Designing a nanobody against PTS sugar transporter subunit IIB from Mediterraneibacter

Target sequence: MQGRPVKILIACGSGIATSTLAAQGVREICEERGIEAVIQKSNMSEVMSKASQVDIVFTTNMYREELPVPLMSVTALITGIGEEAVKKKCGDLLEEVASKI

Starting nanobody, numbered sequentially along the chain: QVQLQESGGGLVQPGGSLRLSCAASGSIEYYLVIGWYRQVPGKERELVATIRKNGRTIFADSARGRFTISRGNAKNTVYLQMNNLKPEDTAVYYCWSLIRGGGYYETWGQGTQVTVSS

Co-folded model of the target and the binder:
Amino acid sequence: MQGRPVKILIACGSGIATSTLAAQGVREICEERGIEAVIQKSNMSEVMSKASQVDIVFTTNMYREELPVPLMSVTALITGIGEEAVKKKCGDLLEEVASKI
Amino acid sequence: QVQLQESGGGLVQPGGSLRLSCAASGSIEYYLVIGWYRQVPGKERELVATIRKNGRTIFADSARGRFTISRGNAKNTVYLQMNNLKPEDTAVYYCWSLIRGGGYYETWGQGTQVTVSS
């Protein structure tokens, strides 16, 4: 059992509806896995400065900089292309992160 | 070039049903996700439902169980069937899509009014 909610940053460059869908997709994965989480949204330019304040970052864009926390693309949760694999990988990563806090 | 046109809004009594249509122009391959958001005056647009190319759907909690979303035979049209409508469903309903064109871009229709009133 995790000690506190996982802090999640969702970084999107496309717009408010895209970030809303990404957040919903990640929230559903958390619910399916029994992971308590707090989700924060940002634009892509804020990722480096905000990454130190969260446990994990999900993006809907390509991000090439190294971060102090795990980073994963969740674009498939929005488009549906390769969605099942991304849902499994995202959920597994979230469980791993939750076990360390 | 890409345009979304809503239709099917109107006045309906509580408990009633309404079917919204969203016609997408151009090649369906551009539209990765099509769906519906709604807006009450003075509030931000909120998710209602979306449908992806693979047919999988996402619903807001307020819509789950009462609304369904589907694609028409031509796949360029998406329908939102709203059942058991309540006064709090009163809003302008916008069709929305995520478009592929060198990146991912959002596009919006002009909106259609749904009013649920006794």

All structures and binding outcomes here are computed predictions, and none has been tested experimentally.

1. When it comes to L98R+E106K, predicted binding gets worse, so the starting nanobody remains the template. In its CDR3, Glu106 hydrogen-bonds to target Thr18 and the backbone of Ala17 and Thr18, while Leu98 grazes target Thr18 and Ile78. The candidate cannot be placed reliably, but backbone amides often welcome a carboxylate, so lysine is plausibly a poor substitute.

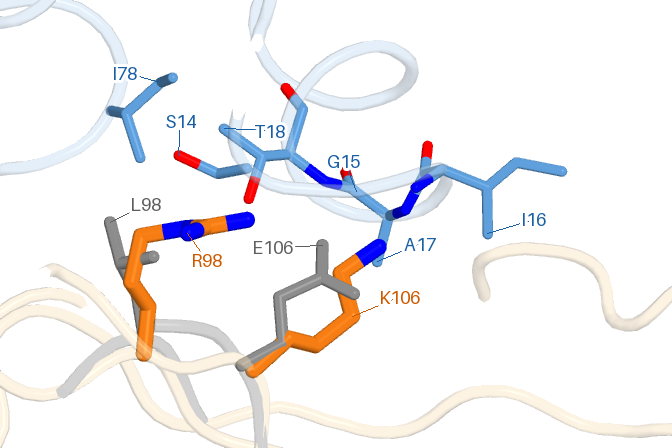
E106K+L98R laid onto the earlier pose near target Gly15, Ala17 and Thr18, with old side chains gray, new ones orange and target residues blue. Each close-up shows one of several predicted models, with close polar atoms joined by dashes; the text follows the consensus of the predictions, so the two can differ.

2. With the template as the baseline, R52D+R56Y lowers predicted affinity and is dropped. Both CDR2 arginines form salt bridges with target Glu83, and Arg56 also reaches Glu84. The new pose is uncertain, though trading positive charges for a negative one beside these glutamates is a likely problem.

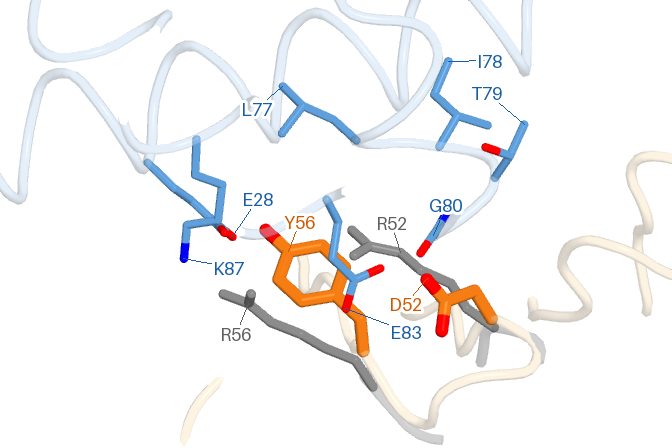
R52D+R56Y with target Leu77, Thr79 and Glu83.

3. The L32I+L98W+E106I variant is predicted to lose affinity and is set aside. Again there is no dependable pose. Isoleucine cannot make the side-chain hydrogen bonds of binder Glu106, and tryptophan may crowd target Thr18 and Ile78, but the swaps cannot be judged separately.

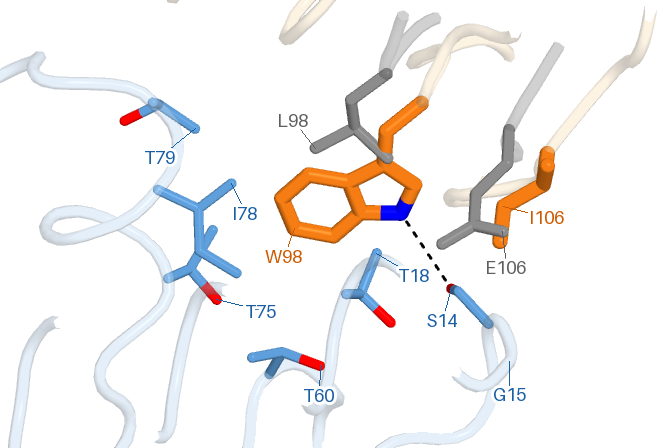
E106I+L98W with target Gly15, Thr18 and Ile78.

4. With N54R+R56K, modelled binding gets better, and this candidate becomes the template. Binder Lys56 keeps the salt bridge to target Glu83 and gives up Glu84, but also escapes Arg56's closeness to the like-charged target Lys87, which may help. Binder Arg54 finds no lasting partner, and Glu106 loses its hydrogen bond to target Ala17.

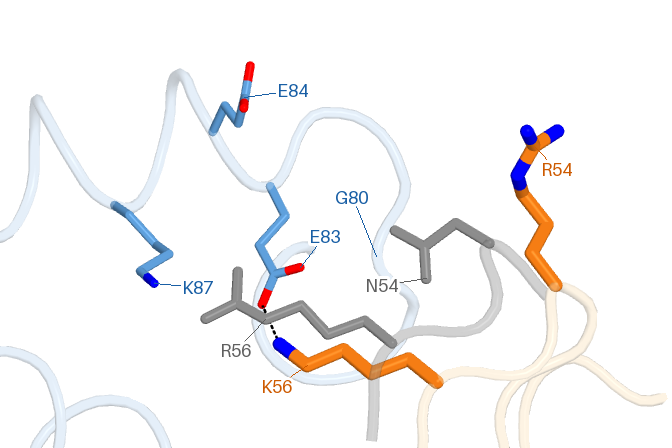
R56K+N54R with target Gly80, Glu83, Glu84 and Lys87.

5. Against the new template, L32V+R52N keeps predicted affinity about at baseline and is not adopted. Binder Asn52 gives up arginine's salt bridge to target Glu83 and hydrogen bonds to the Leu77 and Ile78 backbone. Possibly in compensation, binder Val32 settles against target Thr79, Leu47 and Ile58 meet target Gln24, and Arg64 pairs with target Glu28.

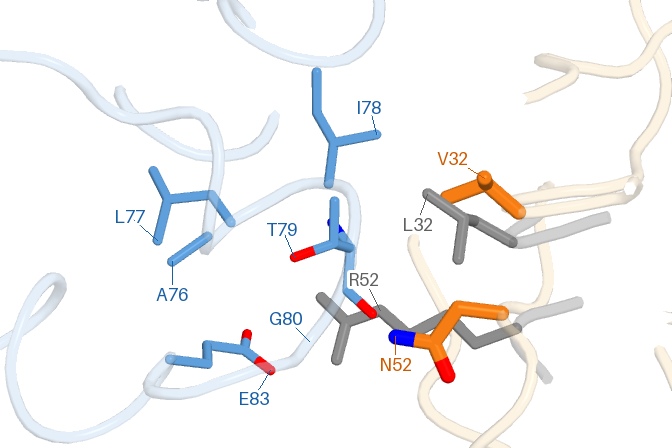
R52N+L32V with target Leu77, Ile78, Thr79 and Glu83.

6. The I58F+R100D+Y104L variant roughly keeps its predicted affinity, leaving the template unchanged. Binder Phe58 rests against target Gln24, which isoleucine only brushed. Binder Leu104 stays on target Thr75 and adds a backbone hydrogen bond to Ser14, while Asp100 loses arginine's faint touch on target Ile81. The added contacts bring no clear net benefit.

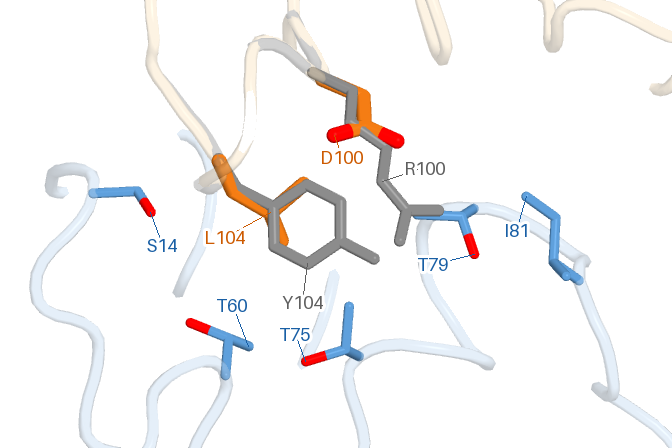
Y104L+R100D with target Ser14, Thr75 and Ile81.

7. As for R52N+I58F, predicted binding improves, and both swaps enter the template. Binder Phe58 now covers target Leu21 as well as Gln24. Asn52 lacks the old salt bridge but retains a hydrogen bond to the target's Ile78 backbone and contact with Thr79. Binder Arg54 also reaches target Gly80, and Lys56 gains Glu28. Each swap appeared earlier in a neutral candidate, so they may cooperate, with the shorter residue letting the ring settle in.

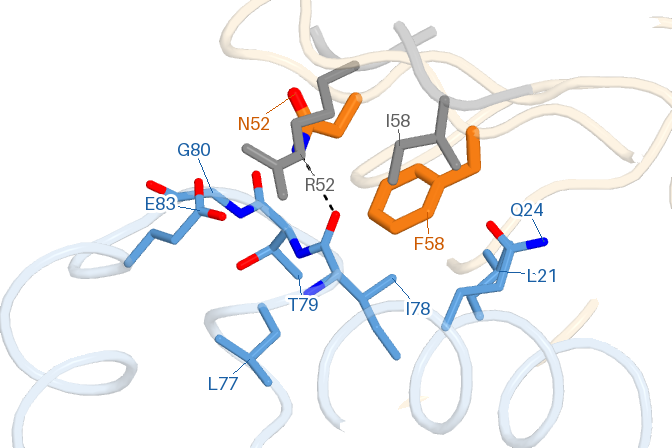
R52N+I58F with target Leu21, Gln24, Ile78 and Thr79.

8. Relative to that template, K56S+F58K+R100Y lowers computed affinity and is discarded. Binder Ser56 cannot bridge target Glu28 and Glu83. Lys58 picks up Glu28 but abandons the ring's contact with target Leu21 and Gln24, apparently a poor trade. The hydrogen bonds from binder Asn52 and Phe59 to target Ile78 and Gln24 also vanish. Position 100 stays unengaged.

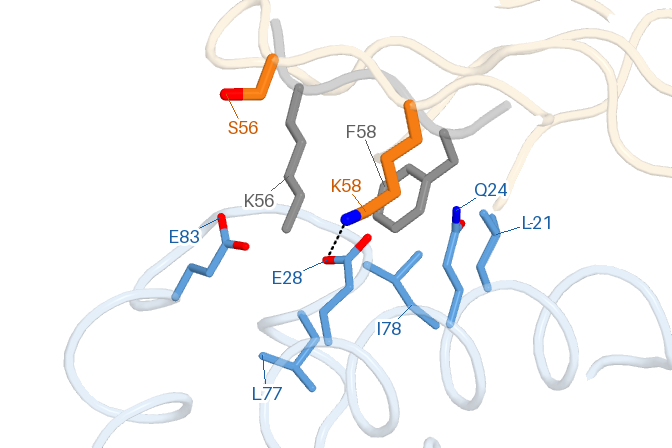
F58K+K56S with target Leu21, Gln24, Glu28 and Glu83.

9. The L32V+Y104L+Y105V variant loses affinity in the prediction, so the template stands. Binder Val32 still meets target Thr79, Leu104 exchanges target Thr75 for a backbone hydrogen bond to Ser14, and position 105 stays off the target. The cost may lie elsewhere: binder Leu47 and Thr50 leave target Leu21, although Val33 reaches it, and Asn52 loses its hydrogen bond.

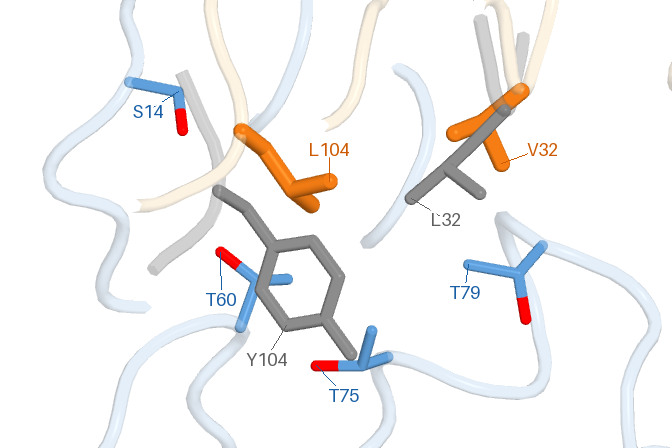
Y104L+L32V with target Ser14, Thr75 and Thr79.

10. When it comes to K53H+F59P, predicted binding gets far worse, and neither swap is kept. Binder His53 gains a hydrogen bond to the target's Thr79 backbone and contact with Ile81. However, Pro59 loses the backbone hydrogen bond to target Gln24, and proline, having no amide hydrogen, may distort the strand. The binder's Asn52, Lys56 and Phe58 also lose target Ile78, Glu28 and Leu21, respectively, as hydrogen-bond, charge and packing partners.

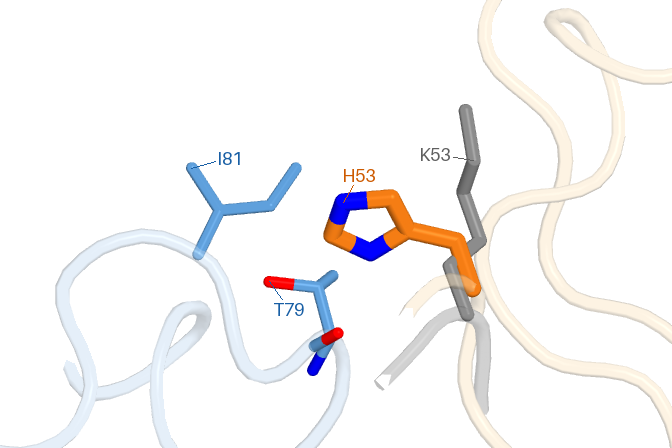
K53H with target Thr79 and Ile81.

11. Compared with the template, Y31I+Y104L raises predicted affinity and is carried forward. Binder position 31 has no regular partner before or after. Leu104 again trades contact with target Thr75 for a backbone hydrogen bond to Ser14, perhaps because a smaller side chain lets CDR3 approach. Y104L also featured in neutral and weaker candidates, so it cannot take the credit alone.

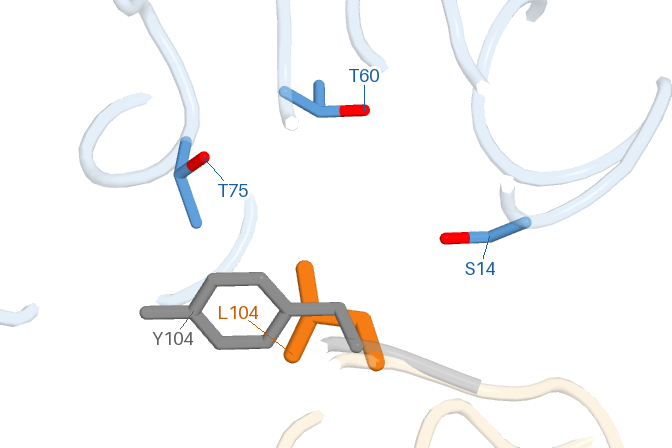
Y104L with target Ser14, Thr60 and Thr75.

12. The L32Q+F58Y variant is expected to lose affinity and is not kept. Binder Gln32 still lies against target Thr79. Tyr58 extends the ring's reach to target Gly25 and Glu28 and hydrogen-bonds to the Leu77 backbone, while binder Leu47 leaves target Leu21. The contacts do not readily explain the decline.

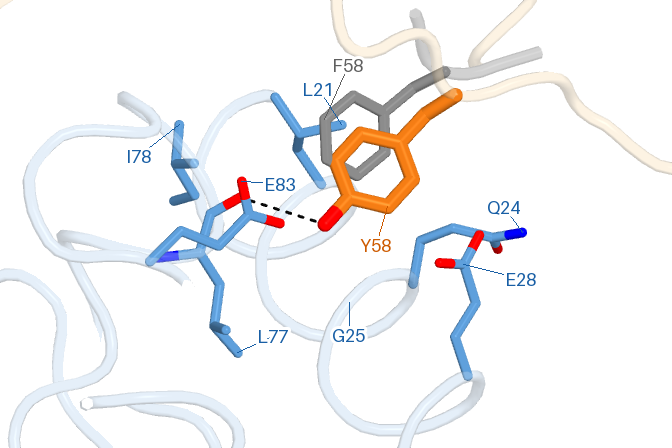
F58Y with target Leu21, Gln24, Glu28 and Leu77.

13. With K53H+R54L, modelled binding gets worse, and the template holds. Binder His53 again engages target Thr79 and Ile81, but Leu54 cannot make the hydrogen bond that Arg54 has by now formed with the target's Gly80 backbone. Binder Phe58 also leaves target Gln24, and Glu106 loses Gly15 and the Thr18 backbone, suggesting that the local gain unsettles the wider fit.

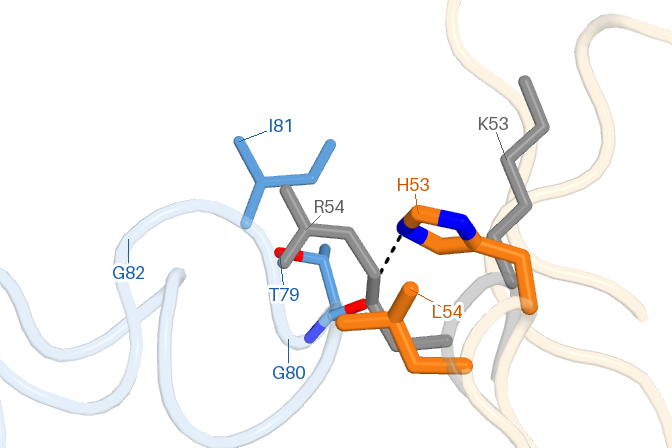
R54L+K53H with target Thr79, Gly80 and Ile81.

14. Taking the template as the baseline, L32V+T57L+I99R raises computed affinity and becomes the new template. Binder Val32 touches target Thr79 just as leucine did, and positions 57 and 99 have no persistent partner before or after. The contacts leave this gain unexplained, so any effect on loop shape is conjecture.

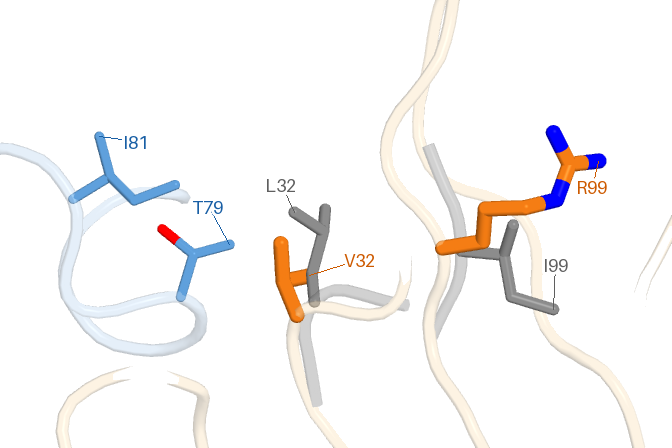
L32V+I99R with target Thr79 and Ile81.

15. The N52I+F59N variant loses a great deal of predicted affinity and is dropped. Binder Ile52 has no amide to hydrogen-bond to the target's Ile78 backbone, and Asn59 lets go of target Gln24. Binder Lys56 loses target Glu28 and Phe58 loses Leu21. Glu106 regains target Ala17, but that apparently cannot offset a loosened CDR2.

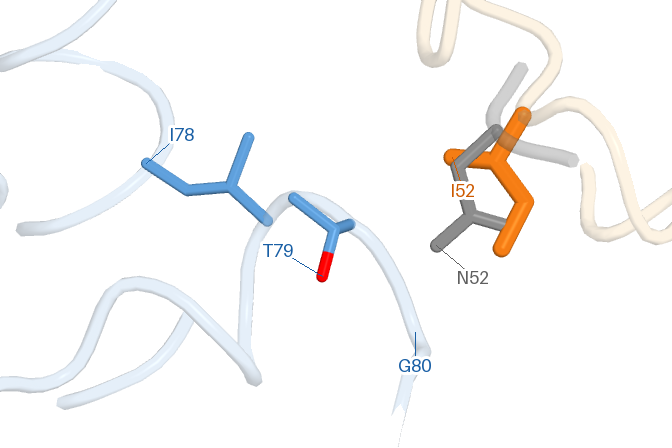
N52I with target Ile78, Thr79 and Gly80.

16. As for V32Y+L98V, predicted binding gets much worse, so the template stays. Binder Tyr32 spreads from target Thr79 to Ile81, and Val98 meets target Ile78 where leucine met Thr18. Binder Leu47 and Thr50 come off target Leu21 as Val33 moves onto it, and Asn52 loses its hydrogen bond. This resembles candidate 9 and suggests an unfavorable shift in pose.

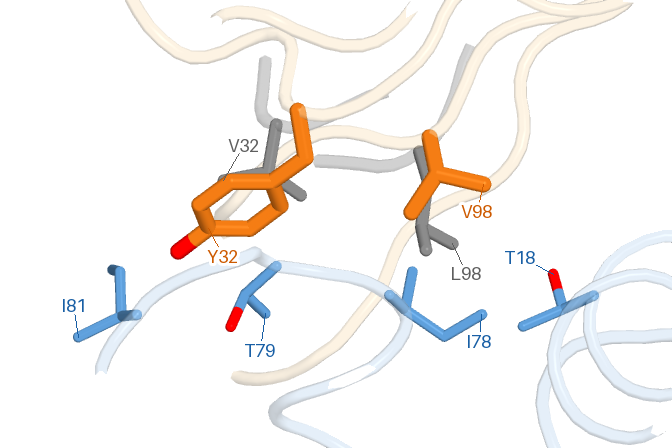
V32Y+L98V with target Thr18, Ile78, Thr79 and Ile81.

17. Against the template, V33M+N52W+F58M sharply lowers predicted affinity and is set aside. No trustworthy pose emerges. The swaps replace binder Val33 and Asn52 with larger residues at target Ile78 and remove the ring from target Leu21 and Gln24, so crowding and lost packing are both plausible.

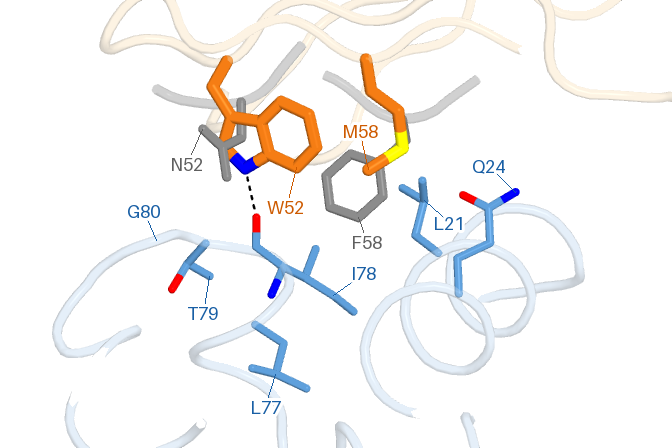
N52W+F58M with target Leu21, Gln24, Ile78 and Thr79.

18. The T50Y+W96L variant suffers a large loss of predicted affinity and is discarded. Binder Tyr50 still touches target Leu21, but Leu96 keeps only target Ala17, whereas tryptophan spanned both. Although binder Leu98 moves onto Leu21, Phe58 leaves it and Phe59 loses its hydrogen bond to target Gln24. Moving bulk from one position to the other seems to spoil the fit.

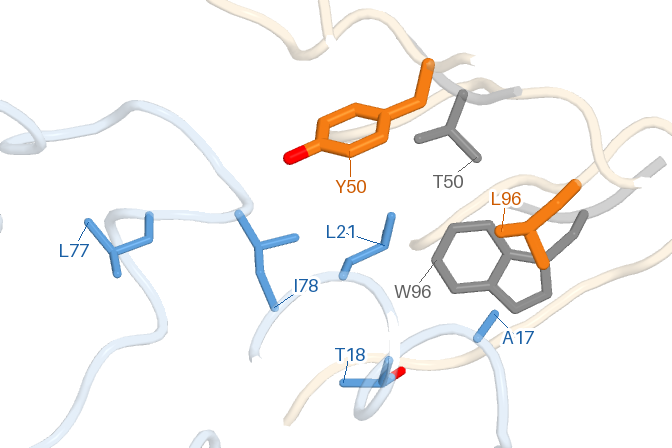
W96L+T50Y with target Ala17, Thr18 and Leu21.

The best design is candidate 14, carrying Y31I+L32V+R52N+N54R+R56K+T57L+I58F+I99R+Y104L. It has a confidently modelled interface and is predicted to bind far better than the start.

Final sequence: QVQLQESGGGLVQPGGSLRLSCAASGSIEYIVVIGWYRQVPGKERELVATINKRGKLFFADSARGRFTISRGNAKNTVYLQMNNLKPEDTAVYYCWSLRRGGGLYETWGQGTQVTVSS

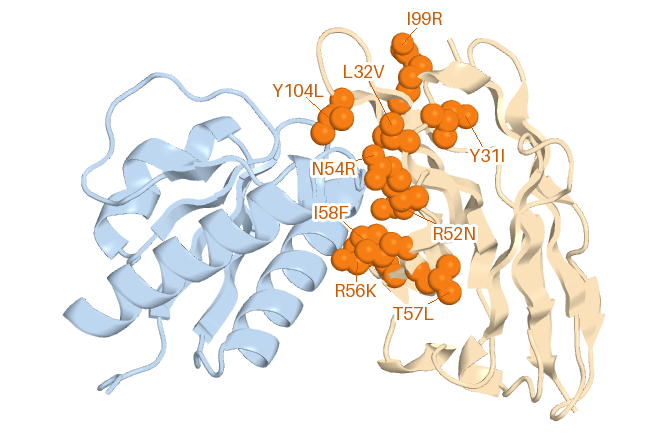
The final complex, with the target pale blue, the binder pale orange and side chains that differ from the start as orange spheres.

The predictions favor a largely nonpolar surface over target Ala17 and Leu21, supplied by binder Tyr37, Leu47, Thr50, Phe58, Trp96 and Trp108. At target Ile78 and Thr79 they favor the compact Val32 and Val33, plus Asn52 as a small hydrogen-bond donor. Positive side chains suit the nearby edge, with binder Lys56 between target Glu28 and Glu83, and Arg54 at Gly80. Binder Phe59 holds target Gln24 through its backbone. In CDR3, the favored arrangement has Glu106 hydrogen-bonding to target Thr18, Leu98 beside it, and Leu104 at target Ser14 and Thr75.

Since the swaps came in groups, the cautions are inferences. The predictions discourage replacing binder Glu106 or Trp96, putting large aromatics at 32, 50 or 52, removing the positive charge at 56, and placing proline or asparagine at 59. Extra contacts, as with His53 or Tyr58, are not favored when established ones slip elsewhere.